Designing a minibinder against an acidic DUF2750 protein

How does a small protein grip a surface where greasy side chains lie among many negative charges? It has to cover the nonpolar patches while leaving each carboxylate either in water or beside a polar partner. That is the problem posed by this site on a DUF2750 domain-containing protein from Plesiomonas shigelloides. All structures and binding outcomes here are computed, not measured.

Target sequence: MSQLGNDLQANLALFAAETQQTGVVWGLCQDEVDWLSMESTQFEDGEVMPFWSNEADARVHCDEEWADFVPTPIPLNLFMNEWLLTLTEDGVLLGLNWNTDLEGDELEPEAVAKLFI

Starting binder sequence: RRRRRRDRRRRRRRLPDFSGHSLLLRLLFRLYVLALDIYERLVSNVNFRGADGEEAEIIAERRQAVRILSALFREALEREKKERKQ

This is the structural model for those sequences.
């Protein structure tokens, strides 16, 4: 069901292509206000927040311990202009198009912004 | 350990503030990202064939621009964060 495989660079490129085409980024949200984040693997006490470029790829994770989360759209202009700055302020990394095994890189907001240049 | 563990502890995060960031802050971020992109492309091109002394000076100048813009951006970010507190 997910189109995201083991080629993590291809998954990252797909994020940029699909969000530019649709204008939408998908996060996982609970109770309309609580967005999913996870412990970073790269930094002690670090935090990473995952996002997907389409709803279906986000939805594959909404089971078991994540069953209460719902794929929730974020306009791309809001993502670029507000979310990246807020996540920078809070020291939170981003995961883009992690595959069904939640494999993928943890990116700083400026690295995410570079994908759209 | 690149693989995400399935039982890795999740967190929940409220995003408390979408009230908008100033034009200056958004511009500084954009300039910082552009400077970073230019620097990284330059380094990538030179690494393939090696750098001469003139190219090494250009790389150092672009690295310094990235450092300056990063510092200006982060100072503005912190200042605006404090202003929103009051």
């Amino acid at each position: 069901m997910s189109q995201l495989g083991n080629d993590l660079q291809a998954n990252l490129a797909l994020f940029a292509a699909e969000t530019q085409q649709t204008g939408v980024v998908w996060g996982l949200c609970q109770d309309e206000v609580d967005w999913l984040s996870m412990e970073s693997t790269q930094f002690e006490d670090g935090e990473v927040m995952p996002f997907w470029s389409n709803e279906a790829d986000a939805r594959v994770h909404c089971d078991e311990e994540w069953a209460d989360f719902v794929p929730t759209p974020i306009p791309l202009n809001l993502f670029m202009n507000e979310w990246l700055l807020t996540l920078t302020e809070d020291g939170v990394l981003l995961g883009l198009n992690w595959n069904t095994d939640l494999e993928g890189d943890e990116l700083e907001p400026e690295a995410v912004a570079k994908l759209f240049i | 350990r690149r693989r995400r563990r399935r039982d890795r502890r999740r967190r929940r995060r409220r995003l408390p503030d979408f009230s908008g960031h100033s034009l200056l802050l958004r511009l500084l971020f954009r300039l910082y990202v552009l400077a970073l992109d230019i620097y990284e492309r330059l380094v990538s091109n030179v690494n393939f064939r090696g750098a001469d002394g003139e190219e090494a000076e250009i790389i150092a100048e672009r690295r310094q621009a990235v450092r300056i813009l990063s510092a200006l951006f982060r100072e503005a970010l912190e200042r605006e964060k404090k202003e929103r507190k009051q």

The 86-residue binder pairs an arginine-rich strand with a target strand and rests a loop and two helices against the target's helices. Each variant is made from the best design so far, called the parent, and compared with it.

Val33Asp + Asp37Glu alters the binder's first helix, where Val33 sits against target Glu110, Ala113, Lys114 and Ile117, and Asp37 grazes the last two. When the pair is introduced, predicted binding declines sharply. No reliable complex emerges. A carboxylate in a partly nonpolar spot beside target Glu110 is a plausible cause, though the substitutions are not separated.

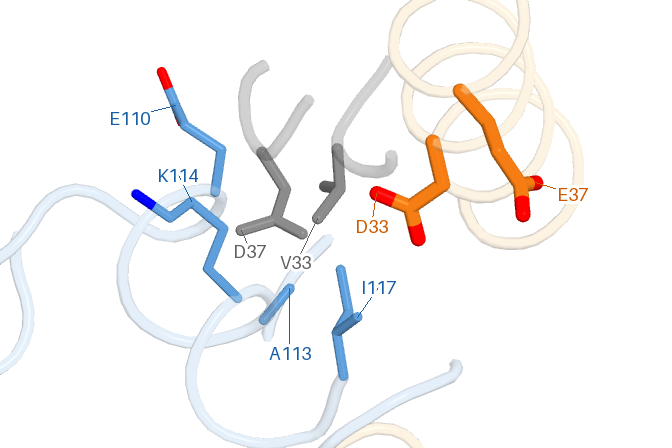
Val33Asp + Asp37Glu is overlaid on the parent's pose near target Glu110, Ala113, Lys114 and Ile117, with old side chains gray, new ones orange and target residues blue. The close-ups each come from a single predicted structure, whose polar contacts are dashed; the discussion ignores those that don't recur across predictions.

Arg12Ala + Arg13Lys changes the strand. Binder Arg12 hydrogen-bonds to target Gln30 and touches Phe69, while binder Arg13 pairs backbones with target Trp35, touches Met49 and forms salt bridges with Glu47 and Asp90. Binding is expected to stay level with the parent. Ala12 meets target Asp34, and Lys13 keeps the backbone bond and the Asp90 bridge. New contacts from binder Arg5 may offset the losses. Level variants like this are not carried forward.

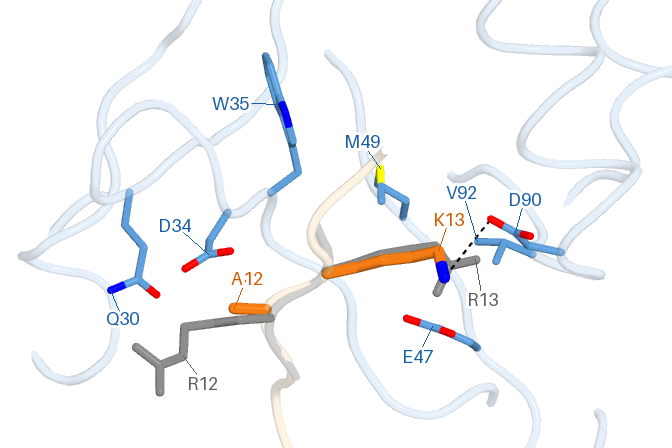
Arg12Ala + Arg13Lys is shown with target Gln30, Asp34, Trp35, Glu47 and Asp90.

Arg8Lys replaces a binder loop residue that only brushes target Glu39. The design is predicted to become neither tighter nor weaker. The lysine just reaches target Glu65, apparently trading one marginal contact for another.

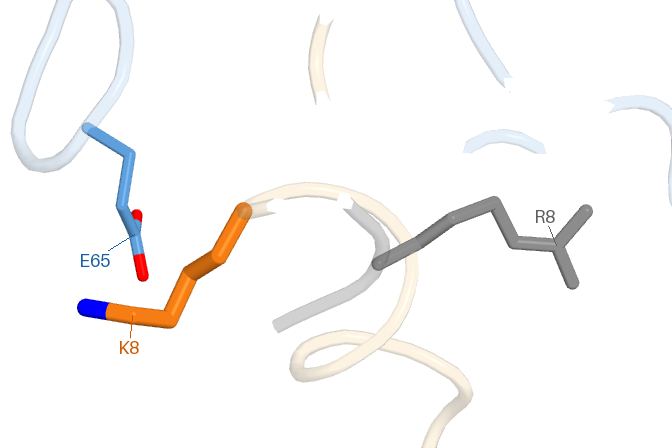
Arg8Lys is shown near target Glu65, with the parent overlaid on the variant's pose.

Arg13Ala removes the strand side chain that bridges to target Glu47 and Asp90. In this variant, modelled recognition equals the parent's. Alanine only skims target Val33, Trp35 and Met49. Those salt bridges seem dispensable, perhaps because pairing charges barely repays the cost of taking them from water.

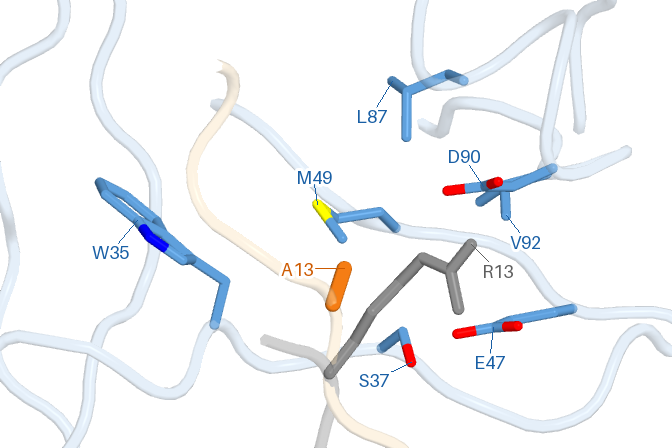
Arg13Ala is shown with target Trp35, Glu47, Met49 and Asp90.

Ser19Arg falls in the loop between the binder's strand and first helix, where serine has no lasting target contact. When it is introduced, predicted binding improves. Arginine lies against target Thr86 and forms salt bridges with Glu89 and Asp90, so its length and broad positive tip probably engage acids that serine cannot reach. Elsewhere, binder Arg11 and Lys81 gain contacts, while binder Phe18 leaves target Trp83. This variant becomes the parent.

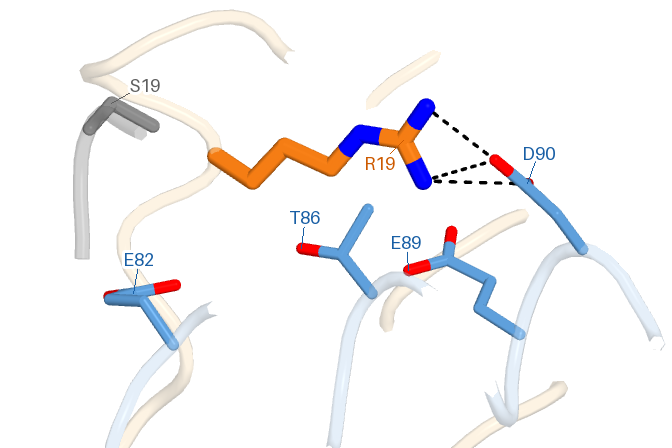
Ser19Arg is shown with target Glu82, Thr86, Glu89 and Asp90.

Arg8Tyr + Arg19Lys exchanges that new arginine along with binder Arg8, which in this parent touches target Thr41 and hydrogen-bonds to the Glu39 backbone. Binding is expected to decrease. Tyr8 settles against target Trp66, but Lys19 holds no steady contact, and the binder's strand loses some too. Positive charge alone may be insufficient at position 19, although the tyrosine could share the blame.

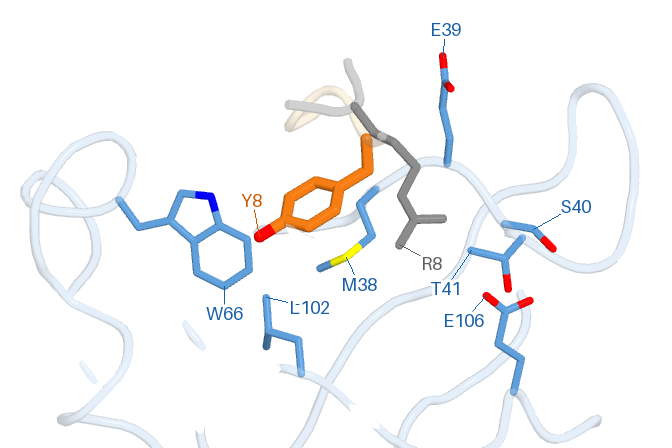
Arg8Tyr is shown with target Glu39, Thr41 and Trp66.

Arg2Asn lies near the binder's amino terminus, where arginine grazes target Asp101. The binder is computed to be neither tighter nor weaker. Asparagine hydrogen-bonds to that aspartate, but a bond on a presumably mobile tail may be worth little.

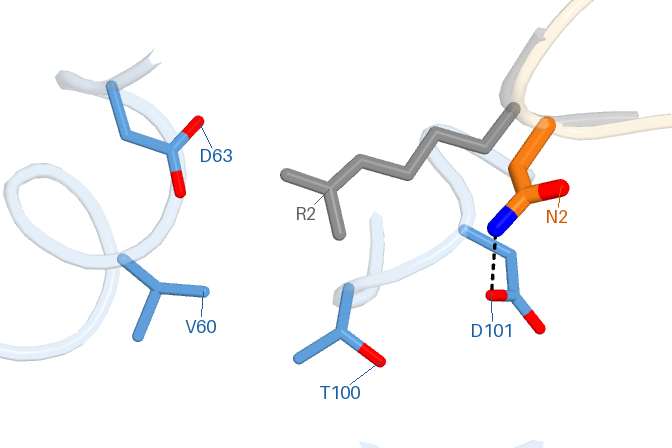
Arg2Asn is shown with target Asp63, Thr100 and Asp101.

Arg19Asn + Val33Phe changes both the loop residue bridging to target Glu89 and Asp90 and the helix residue against target Ala113 and Ile117. In this variant, predicted recognition is far poorer than in the parent. There is no dependable model of the complex to inspect. Asparagine cannot form salt bridges, and phenylalanine may be too bulky, so either or both could be responsible.

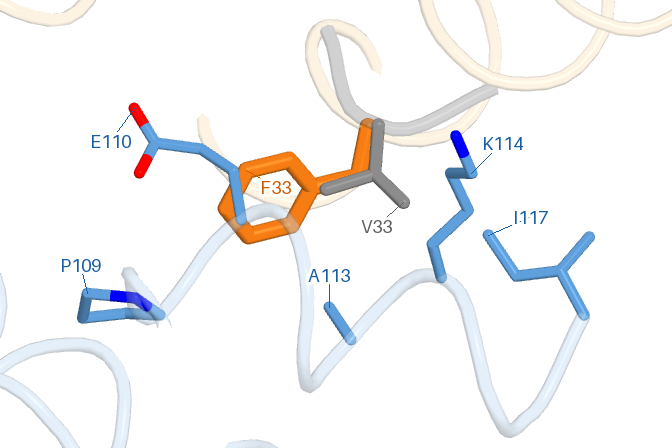
Val33Phe is shown with target Glu110, Ala113, Lys114 and Ile117.

Leu15Lys + Lys81Ala replaces a loop leucine resting on target Trp83 and a second-helix lysine touching target Glu89. When both are introduced, modelled binding holds steady. Lys15 brushes target Val33 and Asp34, and Ala81 still meets Glu89. Binder Pro16 now covers target Trp83, which may compensate for the leucine.

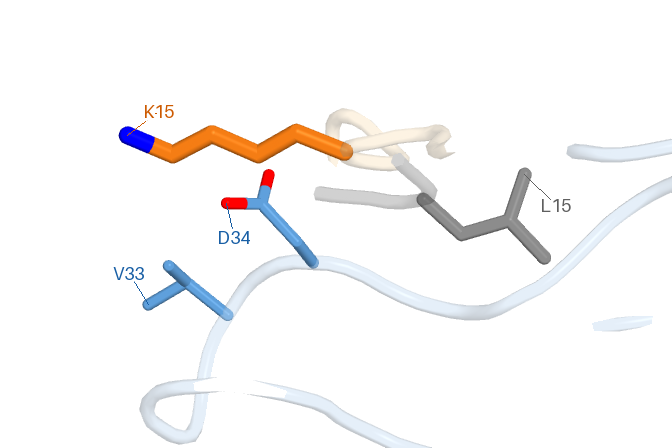
Leu15Lys is shown near target Val33 and Asp34, with the parent overlaid on the variant's pose.

Arg12Lys swaps the strand residue that hydrogen-bonds to target Gln30 and lies against Asp34. Binding is expected to stay level. Lysine preserves both contacts and adds target Phe69, so it appears to do much the same job.

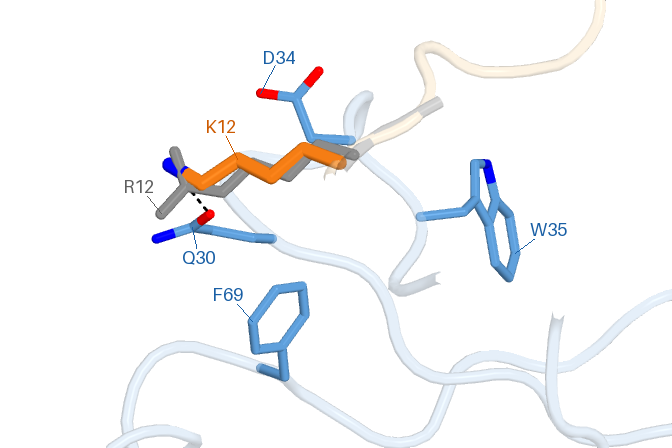
Arg12Lys is shown with target Gln30, Asp34 and Phe69.

Arg8His changes the loop residue contacting target Glu39 and Thr41. The predicted grip is neither tighter nor weaker. Histidine meets target Leu36 and the binder shifts, with its Arg10 losing contacts and its Arg13 gaining a salt bridge to target Asp34. The strand region seems to have several comparable arrangements.

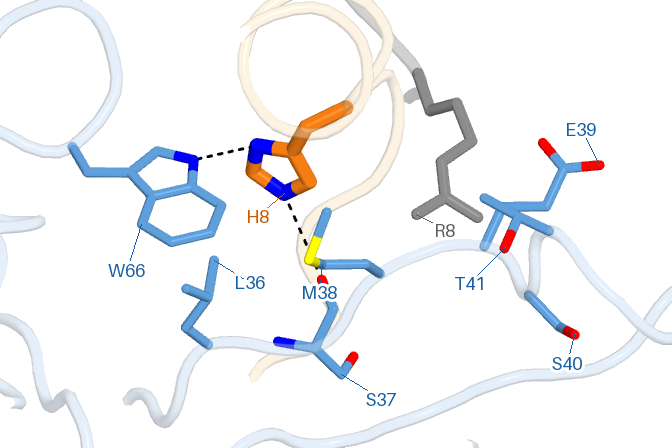
Arg8His is shown with target Leu36, Glu39 and Thr41.

Arg8Met puts a nonpolar chain in place of the same arginine beside target Glu39 and Thr41. In this variant, computed recognition matches the parent's. Methionine lies against target Trp66 and Leu102, perhaps an even exchange of polar for nonpolar contact.

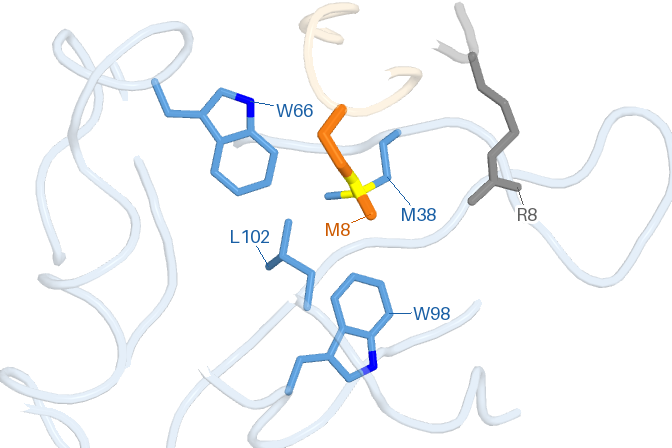
Arg8Met is shown near target Trp66 and Leu102, with the parent overlaid on the variant's pose.

Arg11Tyr + Leu15Phe introduces two rings. Binder Arg11 pairs backbones with target Ser37 and bridges to Glu47, while binder Leu15 touches target Trp83. With both substitutions, predicted binding holds steady. Neither ring makes more than glancing contact, and nearby binder arginines lose contacts too. The contacts do not explain why these losses are tolerated.

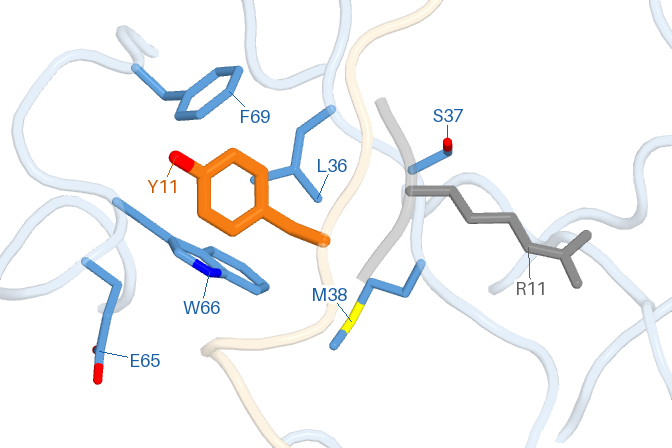
Arg11Tyr is shown near target Leu36, Ser37 and Met38, with the parent overlaid on the variant's pose.

Phe29Ala removes a first-helix ring nestled among target Leu84, Leu85, Glu110 and Ala113. Binding is expected to fall far below the parent's. The binder can no longer be placed with confidence. Because this substitution stands alone, it points to the ring as an anchor, probably through burial of nonpolar surface that a methyl group cannot cover.

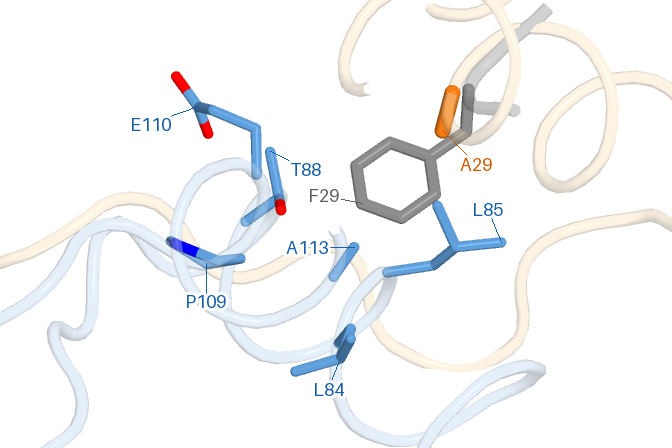
Phe29Ala is overlaid on the parent's pose near target Leu84, Leu85, Glu110 and Ala113.

Phe29Tyr adds a hydroxyl to that ring in the same largely nonpolar patch. The design is predicted to become a weaker binder. Tyrosine hydrogen-bonds to target Thr88 and keeps Leu85 and Glu110, but loses Leu84 and Ala113, and some strand contacts also go. Satisfying the hydroxyl seems to draw the ring from its seat, at a cost the new bond does not repay.

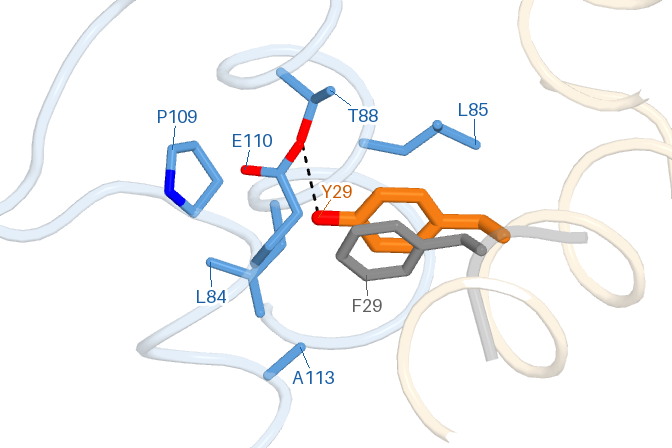
Phe29Tyr is shown with target Leu84, Leu85, Thr88 and Ala113.

His21Tyr + Glu40Asp spans the loop and first helix. Binder His21 hydrogen-bonds to target Glu82 and Glu89 and touches Leu85 and Thr86, while binder Glu40 bridges to target Lys114. In this variant, predicted recognition improves over the parent. Tyr21 gives up one bond to target Glu82, keeps the other contacts and adds hydrogen bonds to the Leu85 and Thr86 backbone. Asp40 retains the salt bridge. The tyrosine's longer reach is a plausible explanation, but neither substitution is tested alone. Both pass into the new parent.

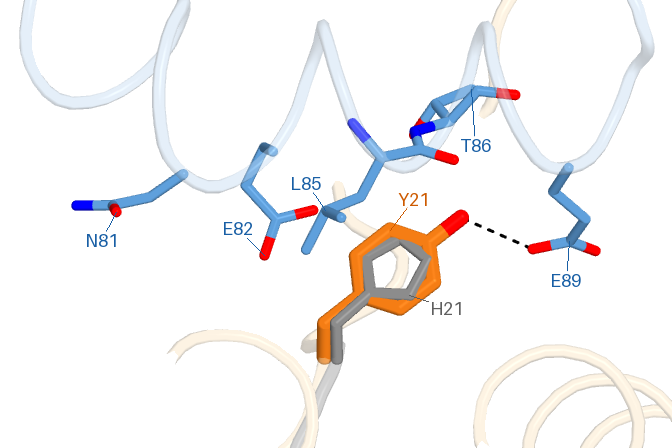
His21Tyr is shown with target Glu82, Leu85, Thr86 and Glu89.

Tyr32Trp enlarges a first-helix residue that lies against target Glu110 and hydrogen-bonds to it. When it is introduced, modelled binding holds steady. Tryptophan keeps the packing without the bond, and binder Leu36 and Arg74 lose their contacts with that glutamate. Polar pairing with target Glu110 thus appears to add little, unless the larger ring compensates.

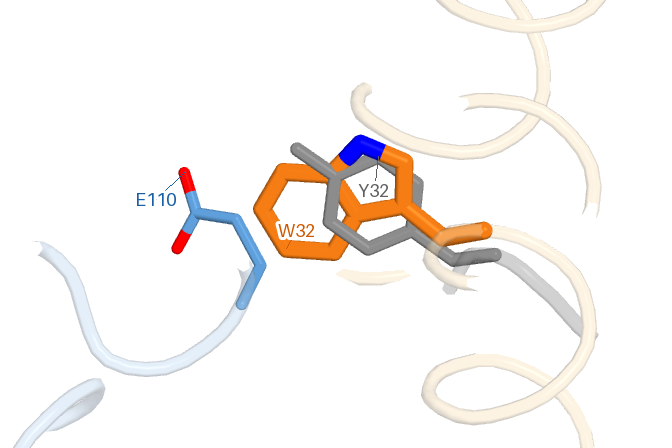
Tyr32Trp is shown with target Glu110.

The best design overall carries Ser19Arg + His21Tyr + Glu40Asp. It has a confidently modelled interface and is predicted to bind better than the start.

Final binder sequence: RRRRRRDRRRRRRRLPDFRGYSLLLRLLFRLYVLALDIYDRLVSNVNFRGADGEEAEIIAERRQAVRILSALFREALEREKKERKQ

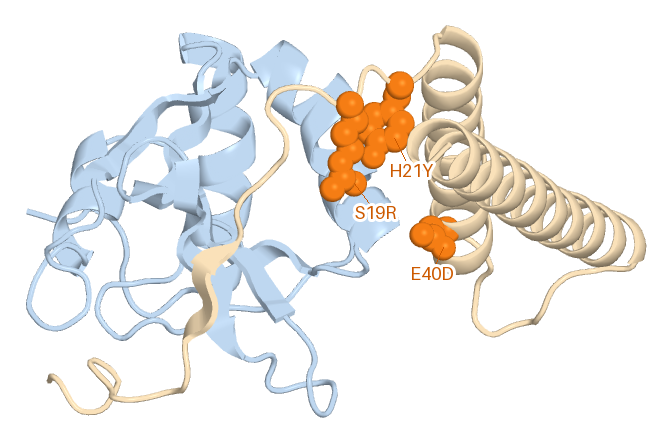
The final complex is shown with the target pale blue, the binder pale orange and the side chains of Ser19Arg + His21Tyr + Glu40Asp as orange spheres.

The predictions favor, above all, a nonpolar anchor on the binder's first helix. Position 29 wants phenylalanine against target Leu84, Leu85 and Ala113, and neither removing nor hydroxylating the ring suits it. Binder position 33 is best left small and nonpolar beside target Ala113 and Ile117. Acid or bulk there looks risky, although each was tried only alongside another substitution.

Around that anchor, the predictions favor loop side chains that reach the target's polar groups: arginine at binder position 19 for target Glu89 and Asp90, probably in preference to lysine or asparagine, and tyrosine at 21 for the target's Leu85 and Thr86 backbone, accompanied by aspartate at helix position 40 facing target Lys114. The binder's amino-terminal tail and strand accept many substitutions without predicted gain, so an extra hydrogen bond or salt bridge there is not by itself a reason to expect tighter binding.